Editing a minibinder against L-ectoine synthase

The target is bacterial L-ectoine synthase: MIVRTVDDLKGTKRDMRTRNWSSLRFLHREDGMGFTLTDTVLEAGMDQVIWYKNHLEACYCLEGEGTIEELSSGAVYELKPGTLYALNNHDRHRLRVRMRTHLICVFNPALVGGEVHDAEGSYPSA

The starting design is a 76-residue minibinder: HKHRVSKATLRRLIRIARRILARVAARGGSDDDEQREFALRQIIDRLEYILENGEEGSEAAEFTAEYAIEVLAALQ

Modelled complex:
């Protein structure tokens, strides 16, 4: 059985931070659950194109406000408390948030645990 | 002290990543190139955060630097 708190993760290999976002990764591949669960914060004004080639991701919004755009179709959806989005086709998407936005995210397969991005374990030959 | 990564190492990794990013961005257009650009920008952003906040000695910094080295070698 594994029990971790946010404070257990800060400053460790499970704490991925940039100026624009942070991701506290509660589960890595080594933990044996088959998926990764993160506590993710997007900072106000973040506007990024994101593409997870080797992981499916689903995120649930707890707080905040913004949009997610499906780049293949141009469809744009509101991102607000209670919204879930699931990138079930490894969808290239654009996240734009107007205020600090808090997500719980799940990755399948699990992340290997050192990576700042969706390229984790994802480059051909790397 | 297995968590050590130096500021000099972080700066070197950022320089290499920016050089590769410039090459990939100039080529542009393919899905693979967009994926490489995304990965490189995130590596740079993470390394810069570590450097700006004096976190070079942390476990997170060591792990990030190790991953960056693998990715940059694959993209060279």
């Amino acid at each position: 059985m594994i029990v971790r708190t946010v404070d257990d993760l800060k400053g460790t290999k499970r704490d991925m931070r940039t100026r624009n976002w942070s991701s506290l990764r509660f589960l890595h591949r080594e933990d044996g659950m088959g998926f990764t669960l993160t506590d993710t914060v997007l900072e106000a004004g973040m506007d990024q194109v994101i593409w997870y080639k080797n992981h499916l991701e689903a995120c649930y919004c707890l707080e905040g406000e913004g949009t997610i755009e499906e780049l293949s179709s141009g469809a744009v959806y509101e991102l607000k408390p209670g919204t879930l989005y699931a990138l079930n086709n490894h969808d290239r998407h654009r996240l734009r948030v107007r205020m600090r936005t808090h997500l719980i995210c799940v990755f399948n397969p699990a992340l290997v645990g050192g990576e700042v991005h969706d390229a984790e374990g994802s480059y051909p030959s790397a | 002290h297995k968590h050590r990564v130096s500021k000099a190492t972080l700066r070197r990794l950022i320089r290499i990543a920016r050089r590769i990013l410039a090459r990939v961005a100039a080529r542009g257009g393919s899905d693979d190139d967009e994926q490489r650009e995304f990965a490189l920008r995130q590596i740079i952003d993470r390394l810069e955060y570590i450097l700006e906040n004096g976190e070079e000695g942390s476990e997170a910094a060591e792990f990030t630097a190790e991953y960056a080295i693998e990715v940059l070698a694959a993209l060279q």

Every structure, contact and outcome described here comes from computational prediction, and none has been measured.

1. What does the edit E59H do to the binder? E59, on helix 3, rests against target T12 and K13 and hydrogen-bonds to the K13 backbone. The edit is computed to be unfavorable, so the starting design remains the baseline on which edits are made. The variant cannot be placed reliably on the target, but histidine may be a poor substitute for an acidic hydrogen-bond acceptor beside a lysine.

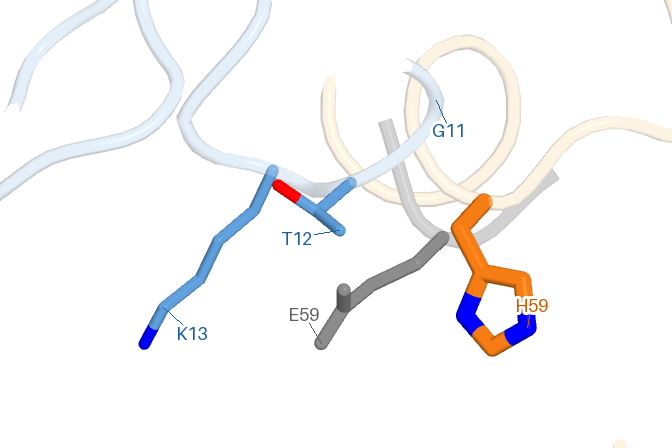
E59H beside target G11, T12 and K13, with the old side chain in gray, the new one in orange and target residues in blue. Dashes in these pictures mark polar contacts in a single prediction; the description keeps to bonds found in a majority of the models.

2. How does the binder respond to F63N? The F63 ring on helix 3 lies against target K13, G113 and G114. This step is computed to be unfavorable and is dropped. No dependable arrangement of the complex emerges. Glycines leave the backbone exposed, and a broad ring probably covers such a surface better than a small polar amide.

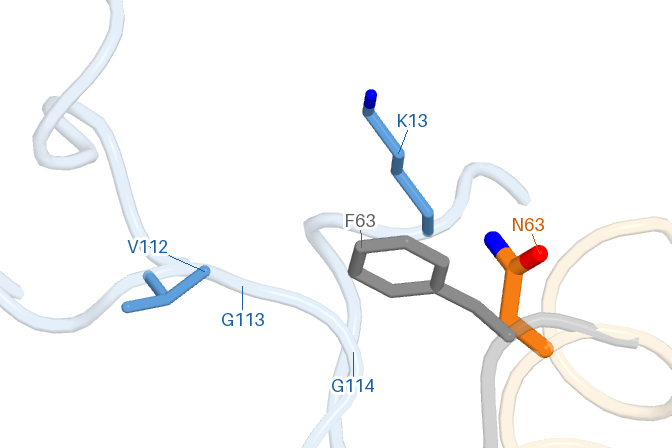
F63N near target K13, G113 and G114.

3. What happens with Q35R on helix 2? Binder Q35 touches target W51 and K53. Arginine is computed to be unfavorable here, and glutamine stays. The binding geometry becomes uncertain, though one plausible cause is repulsion between the added positive charge and target K53.

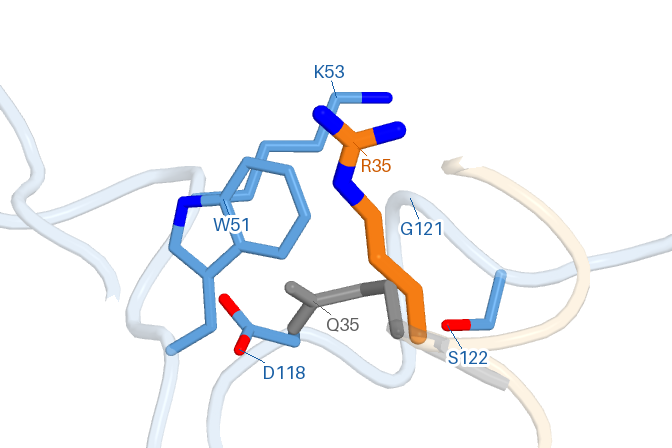
Q35R with target W51, K53 and S122.

4. What comes of combining F38P/I43V/F63Y? On helix 2, F38 meets target V49 and I50, while I43 has no lasting target contact. Binder F63 covers target K13, G113 and G114. The combination is computed to be unfavorable and is discarded. The binder has no trustworthy placement. Proline tends to disrupt helices, making F38P a suspect, but its effect cannot be separated from the others.

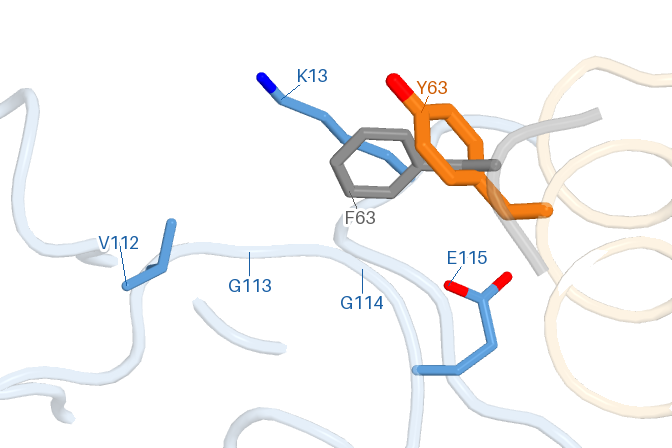
F63Y alongside target K13, G113, G114 and E115.

5. Where does Q42H/D45A/E59D/V71L lead? On helix 2, Q42 hydrogen-bonds to target W21 and D45 touches target T18. On helix 3, E59 meets target T12 and K13, and V71 meets target Y123. The set is computed to be neutral, and the baseline stands. Binder H42, A45 and L71 keep their partners, minus the hydrogen bond, while D59 only grazes target G11 and T12. Contacts from binder Q35 to target W51 and binder F38 to target V49 disappear. The edited positions seem to allow some variation, though gains could be masking losses.

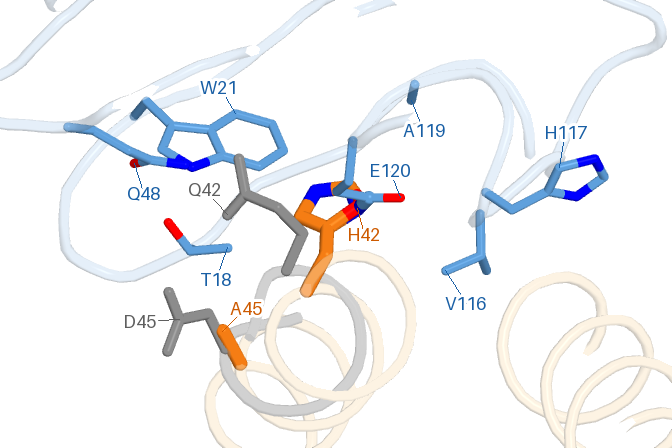
Q42H/D45A near target T18, W21 and Q48.

6. What is the effect of E34Y? E34 on helix 2 forms a salt bridge with target R92. The swap is computed to make little difference and is not kept. The tyrosine lies against target W51 and R92, and binder F38 trades target V49 for Y52. The new packing may roughly repay the lost salt bridge.

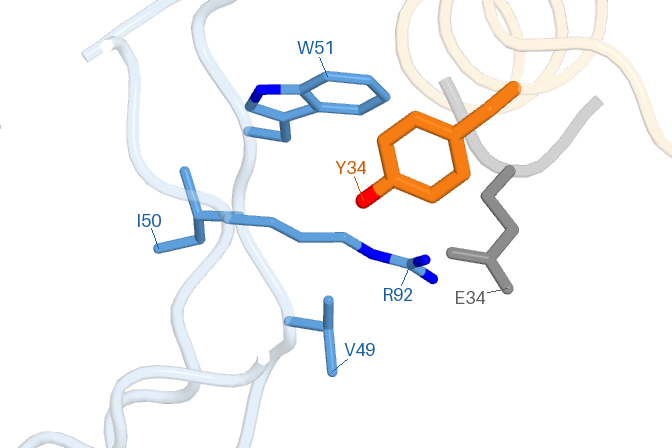
E34Y beside target W51 and R92.

7. How does I50R play out? Binder I50, on helix 2, has no consistent contact with the target. The edit is computed to be favorable and enters the baseline. The arginine forms a salt bridge with target D15, hydrogen-bonds to its backbone and leans on target R17. Binder Q35 also shifts from target K53 toward S122, Y123 and P124. Reaching the aspartate with a long, positive side chain apparently outweighs the like charge of target R17 nearby.

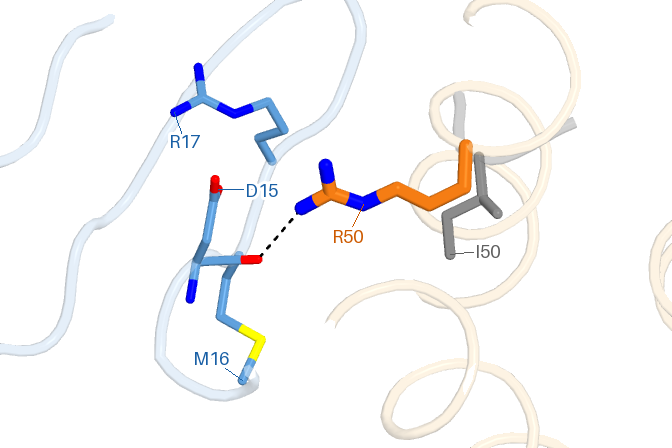
I50R with target D15, M16 and R17.

8. Does shortening an acidic side chain with E66D matter? E66 on helix 3 touches target E115, bringing negative charges close together. The result is computed to be neutral, so E66 stays. Aspartate withdraws from the target, while binder Q35 regains target K53 but loses S122 and P124, and binder F38 loses target W51. Any relief from repulsion may be offset by the lost contacts.

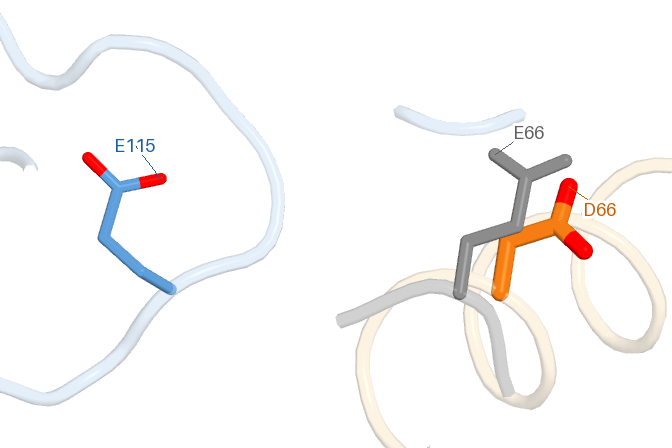
E66D and target E115.

9. What does Q35Y change? Binder Q35 now hydrogen-bonds to the backbones of target W51 and S122 and also touches Y123 and P124. Tyrosine is computed to be favorable and is carried forward. It settles against target W51 and K53 without those hydrogen bonds. Binder Y67 gains target V116, while binder A39 and V71 lose target Y123. An uncharged ring may suit the tryptophan and the lysine's hydrocarbon stem better than either glutamine or arginine does.

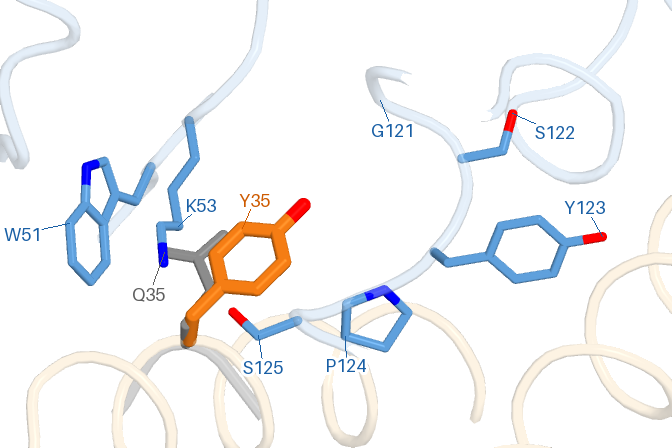
Q35Y among target W51, K53, S122, Y123 and P124.

10. How does D31I/Y49W/E66L fare? On helix 2, D31 touches target W51 and Y49 lies on target R17 and T18. Binder E66 just brushes target V116. Together the edits are computed to be unfavorable, and none is kept. Binder I31 and W49 retain the old partners, W49 adds target R19, and L66 finds no lasting contact. Binder V71 and L75 reach target Y123, but the salt bridge from binder D32 to target K53 is lost, along with contacts to target M16 and V116. Those losses may outweigh the added packing.

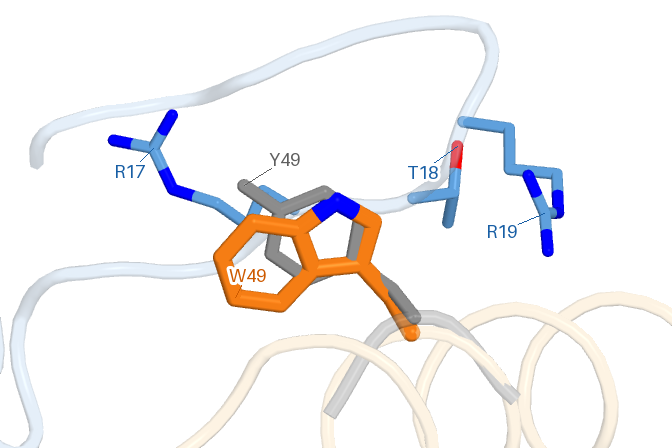
Y49W next to target R17, T18 and R19.

11. What follows from A39I/Q42N/E62Q? Binder Q42 rests on target W21, while A39 on helix 2 and E62 on helix 3 have no regular target partner. This step is computed to be favorable, and all three edits join the baseline. Binder I39 and Q62 still lack firm contacts, N42 only skims target W21, and binder R46 moves from target M16 to W21. These contacts do not explain the gain, and no single edit can be credited.

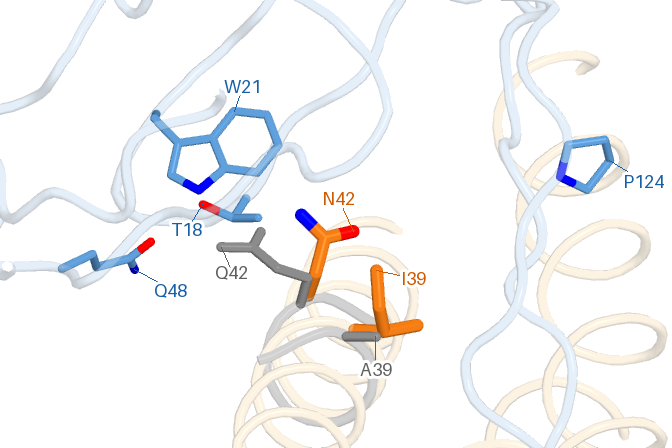
Q42N/A39I with target T18, W21, Q48 and P124.

12. Does L75F make a difference? L75, near the end of helix 3, makes no sustained contact with the target. The edit is computed to be neutral and is left out. Phenylalanine finds no stable partner either, so the larger side chain probably adds little to the interface.

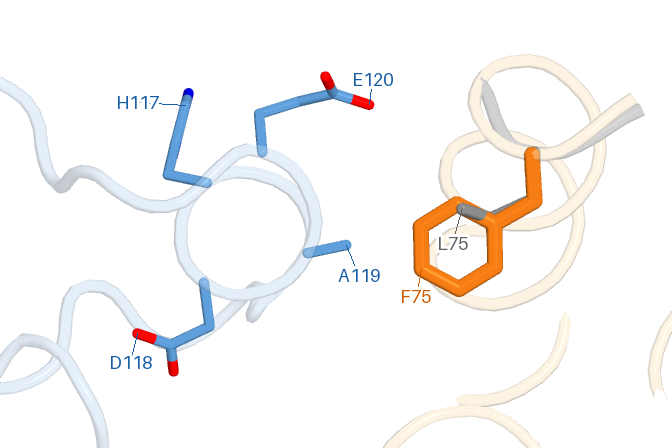
L75F shown with target H117, D118, A119 and E120.

13. What results from D45S/Y49L/A60Y/F63E? Binder D45 touches target T18, and Y49 touches target R17 and T18. On helix 3, A60 shares a backbone hydrogen bond with target G11, and F63 contacts target K13, M16, G113 and G114. The set is computed to be strongly unfavorable and is rejected. The predictions give no reliable binding position. Tyrosine might crowd the close backbone approach, and glutamate would put a charge where a ring used to pack, but any of the four edits could contribute.

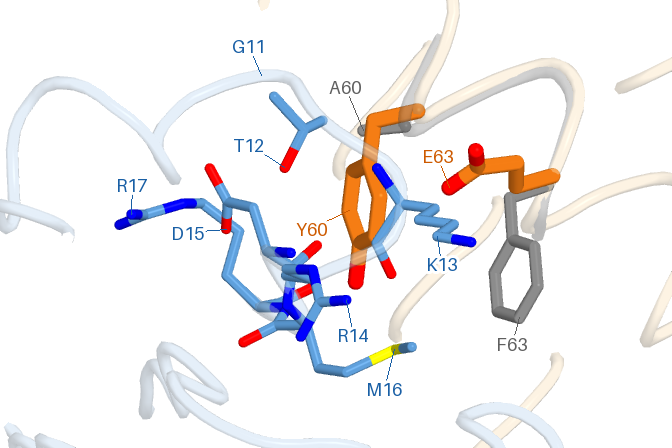
A60Y/F63E laid onto the earlier design's pose, near target G11, T12, K13 and M16.

14. How does R46Q/E70A/L75F compare with the baseline? R46 on helix 2 lies against target W21, while E70 and L75 on helix 3 lack persistent target contacts. It is computed to be unfavorable, leaving the baseline unchanged. Binder Q46 keeps target W21, A70 meets target V116, and F75 grazes target E120. Contacts appear elsewhere with target A119 and M16, but binder E59 loses its hydrogen bond to target K13. Since L75F alone is neutral, suspicion falls on the other two edits, though the contacts offer no clear cause.

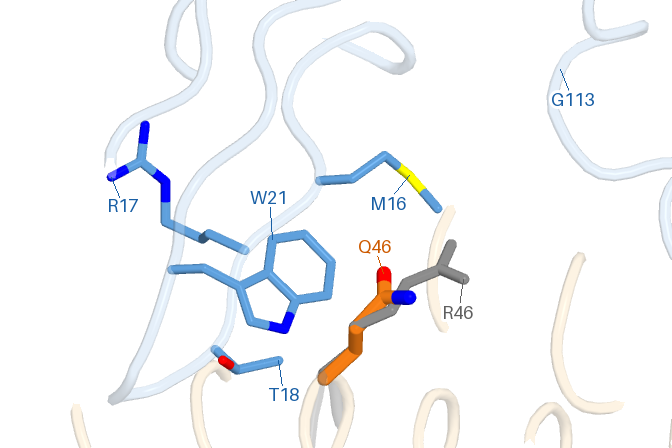
R46Q near target M16, R17, T18 and W21.

15. What does L10A/Y35Q/I39V/Y67E bring? Binder Y35 touches target W51, K53 and H117, and Y67 on helix 3 touches target G114 and E115. Neither L10 on helix 1 nor I39 engages the target consistently. These edits are computed to be highly unfavorable and are set aside. The geometry of the complex is left in doubt. Undoing the favorable Q35Y probably contributes, binder E67 may repel target E115, and the smaller residues at 10 and 39 could loosen the binder's own packing.

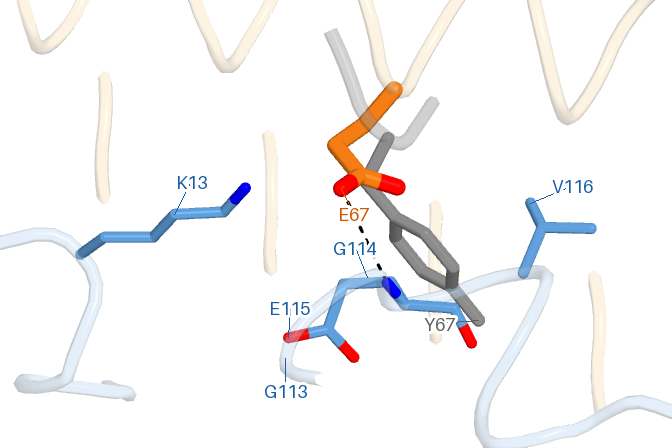
Y67E beside target G114, E115 and V116.

16. Is the design sensitive to I43L? I43 on helix 2 has no regular partner on the target. The change is computed to be neutral, and isoleucine remains. Leucine likewise makes no lasting contact, and the two similar hydrophobic side chains seem interchangeable here.

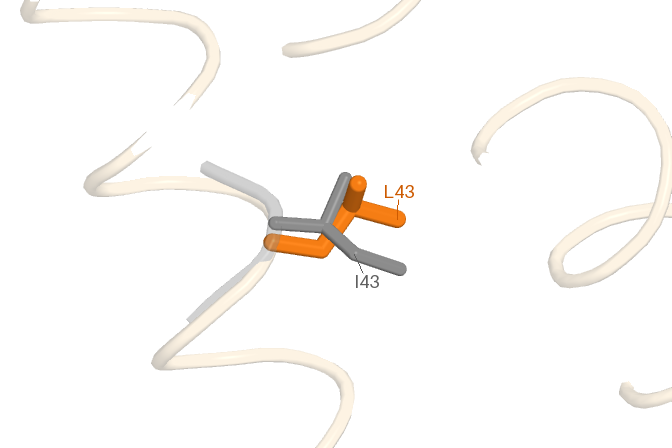
I43L, with no target residue close enough to be drawn.

17. What happens with A17L/I20V/E34I/Y67Q? A17 and I20 on helix 1 have no settled target contacts. Binder E34 forms its salt bridge with target R92, and Y67 lies on target G114 and E115. The combination is computed to be favorable and becomes the baseline. Binder I34 packs against target W51 and R92, Q67 meets target V116, and the helix 1 residues still have no target partner. Binder R46 regains target M16, while E59 loses its hydrogen bond to target K13. Better packing at the interface or within the binder could be responsible, but no edit is isolated, and tyrosine at 34 makes similar contacts without a gain.

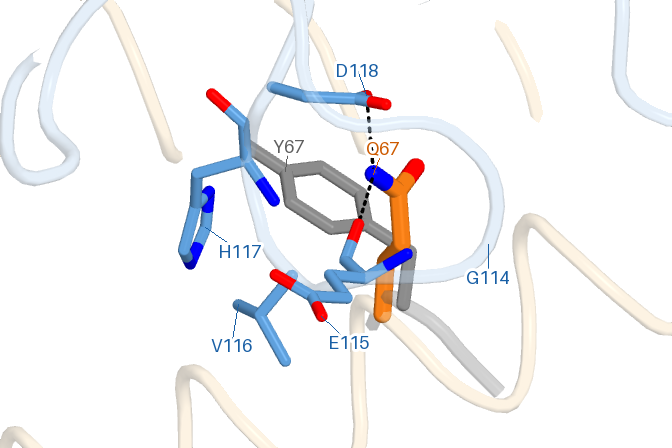
Y67Q with target G114, E115, V116 and H117.

The best design overall comes from step 17 and is computed to be far more favorable than the start. It carries A17L/I20V/E34I/Q35Y/A39I/Q42N/I50R/E62Q/Y67Q, and its interface is predicted with confidence.

Its sequence is: HKHRVSKATLRRLIRILRRVLARVAARGGSDDDIYREFILRNIIDRLEYRLENGEEGSEAAQFTAEQAIEVLAALQ

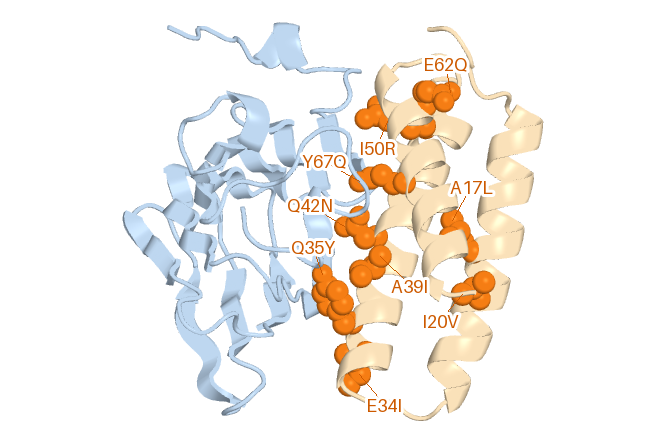
The whole final complex, with the target in pale blue, the binder in pale orange and side chains that differ from the start as orange spheres.

So what does this target want from a binder? The predictions favor an interface carried by helices 2 and 3. At one end of helix 2, binder D31, I34, Y35 and F38 gather around target W51, while binder D32 pairs with target K53. Further along, binder D45, R46 and Y49 cover the target strand from M16 to T18, flanked by salt bridges from binder R50 to target D15 and from binder E52 to target R19. The best-supported choices are an uncharged aromatic ring at 35 and a long, positive side chain at 50, since tyrosine and arginine are each computed to be favorable there as single edits.

On helix 3, the predictions favor keeping an acidic residue at 59 near target T12, and phenylalanine at 63 against target K13 and M16. A small residue at 60 probably lets the backbone reach target G11, and binder Q67, E70 and V71 share target V116. The choices at 34, 60 and 67 are less certain, because their support comes from grouped edits.

The predictions argue against arginine at binder position 35, histidine at 59 and asparagine at 63. More tentatively, they disfavor proline within helix 2, bulk at 60 and negative charge at 63 or 67. New contacts alone are a poor guide, since several variants add them with no predicted benefit.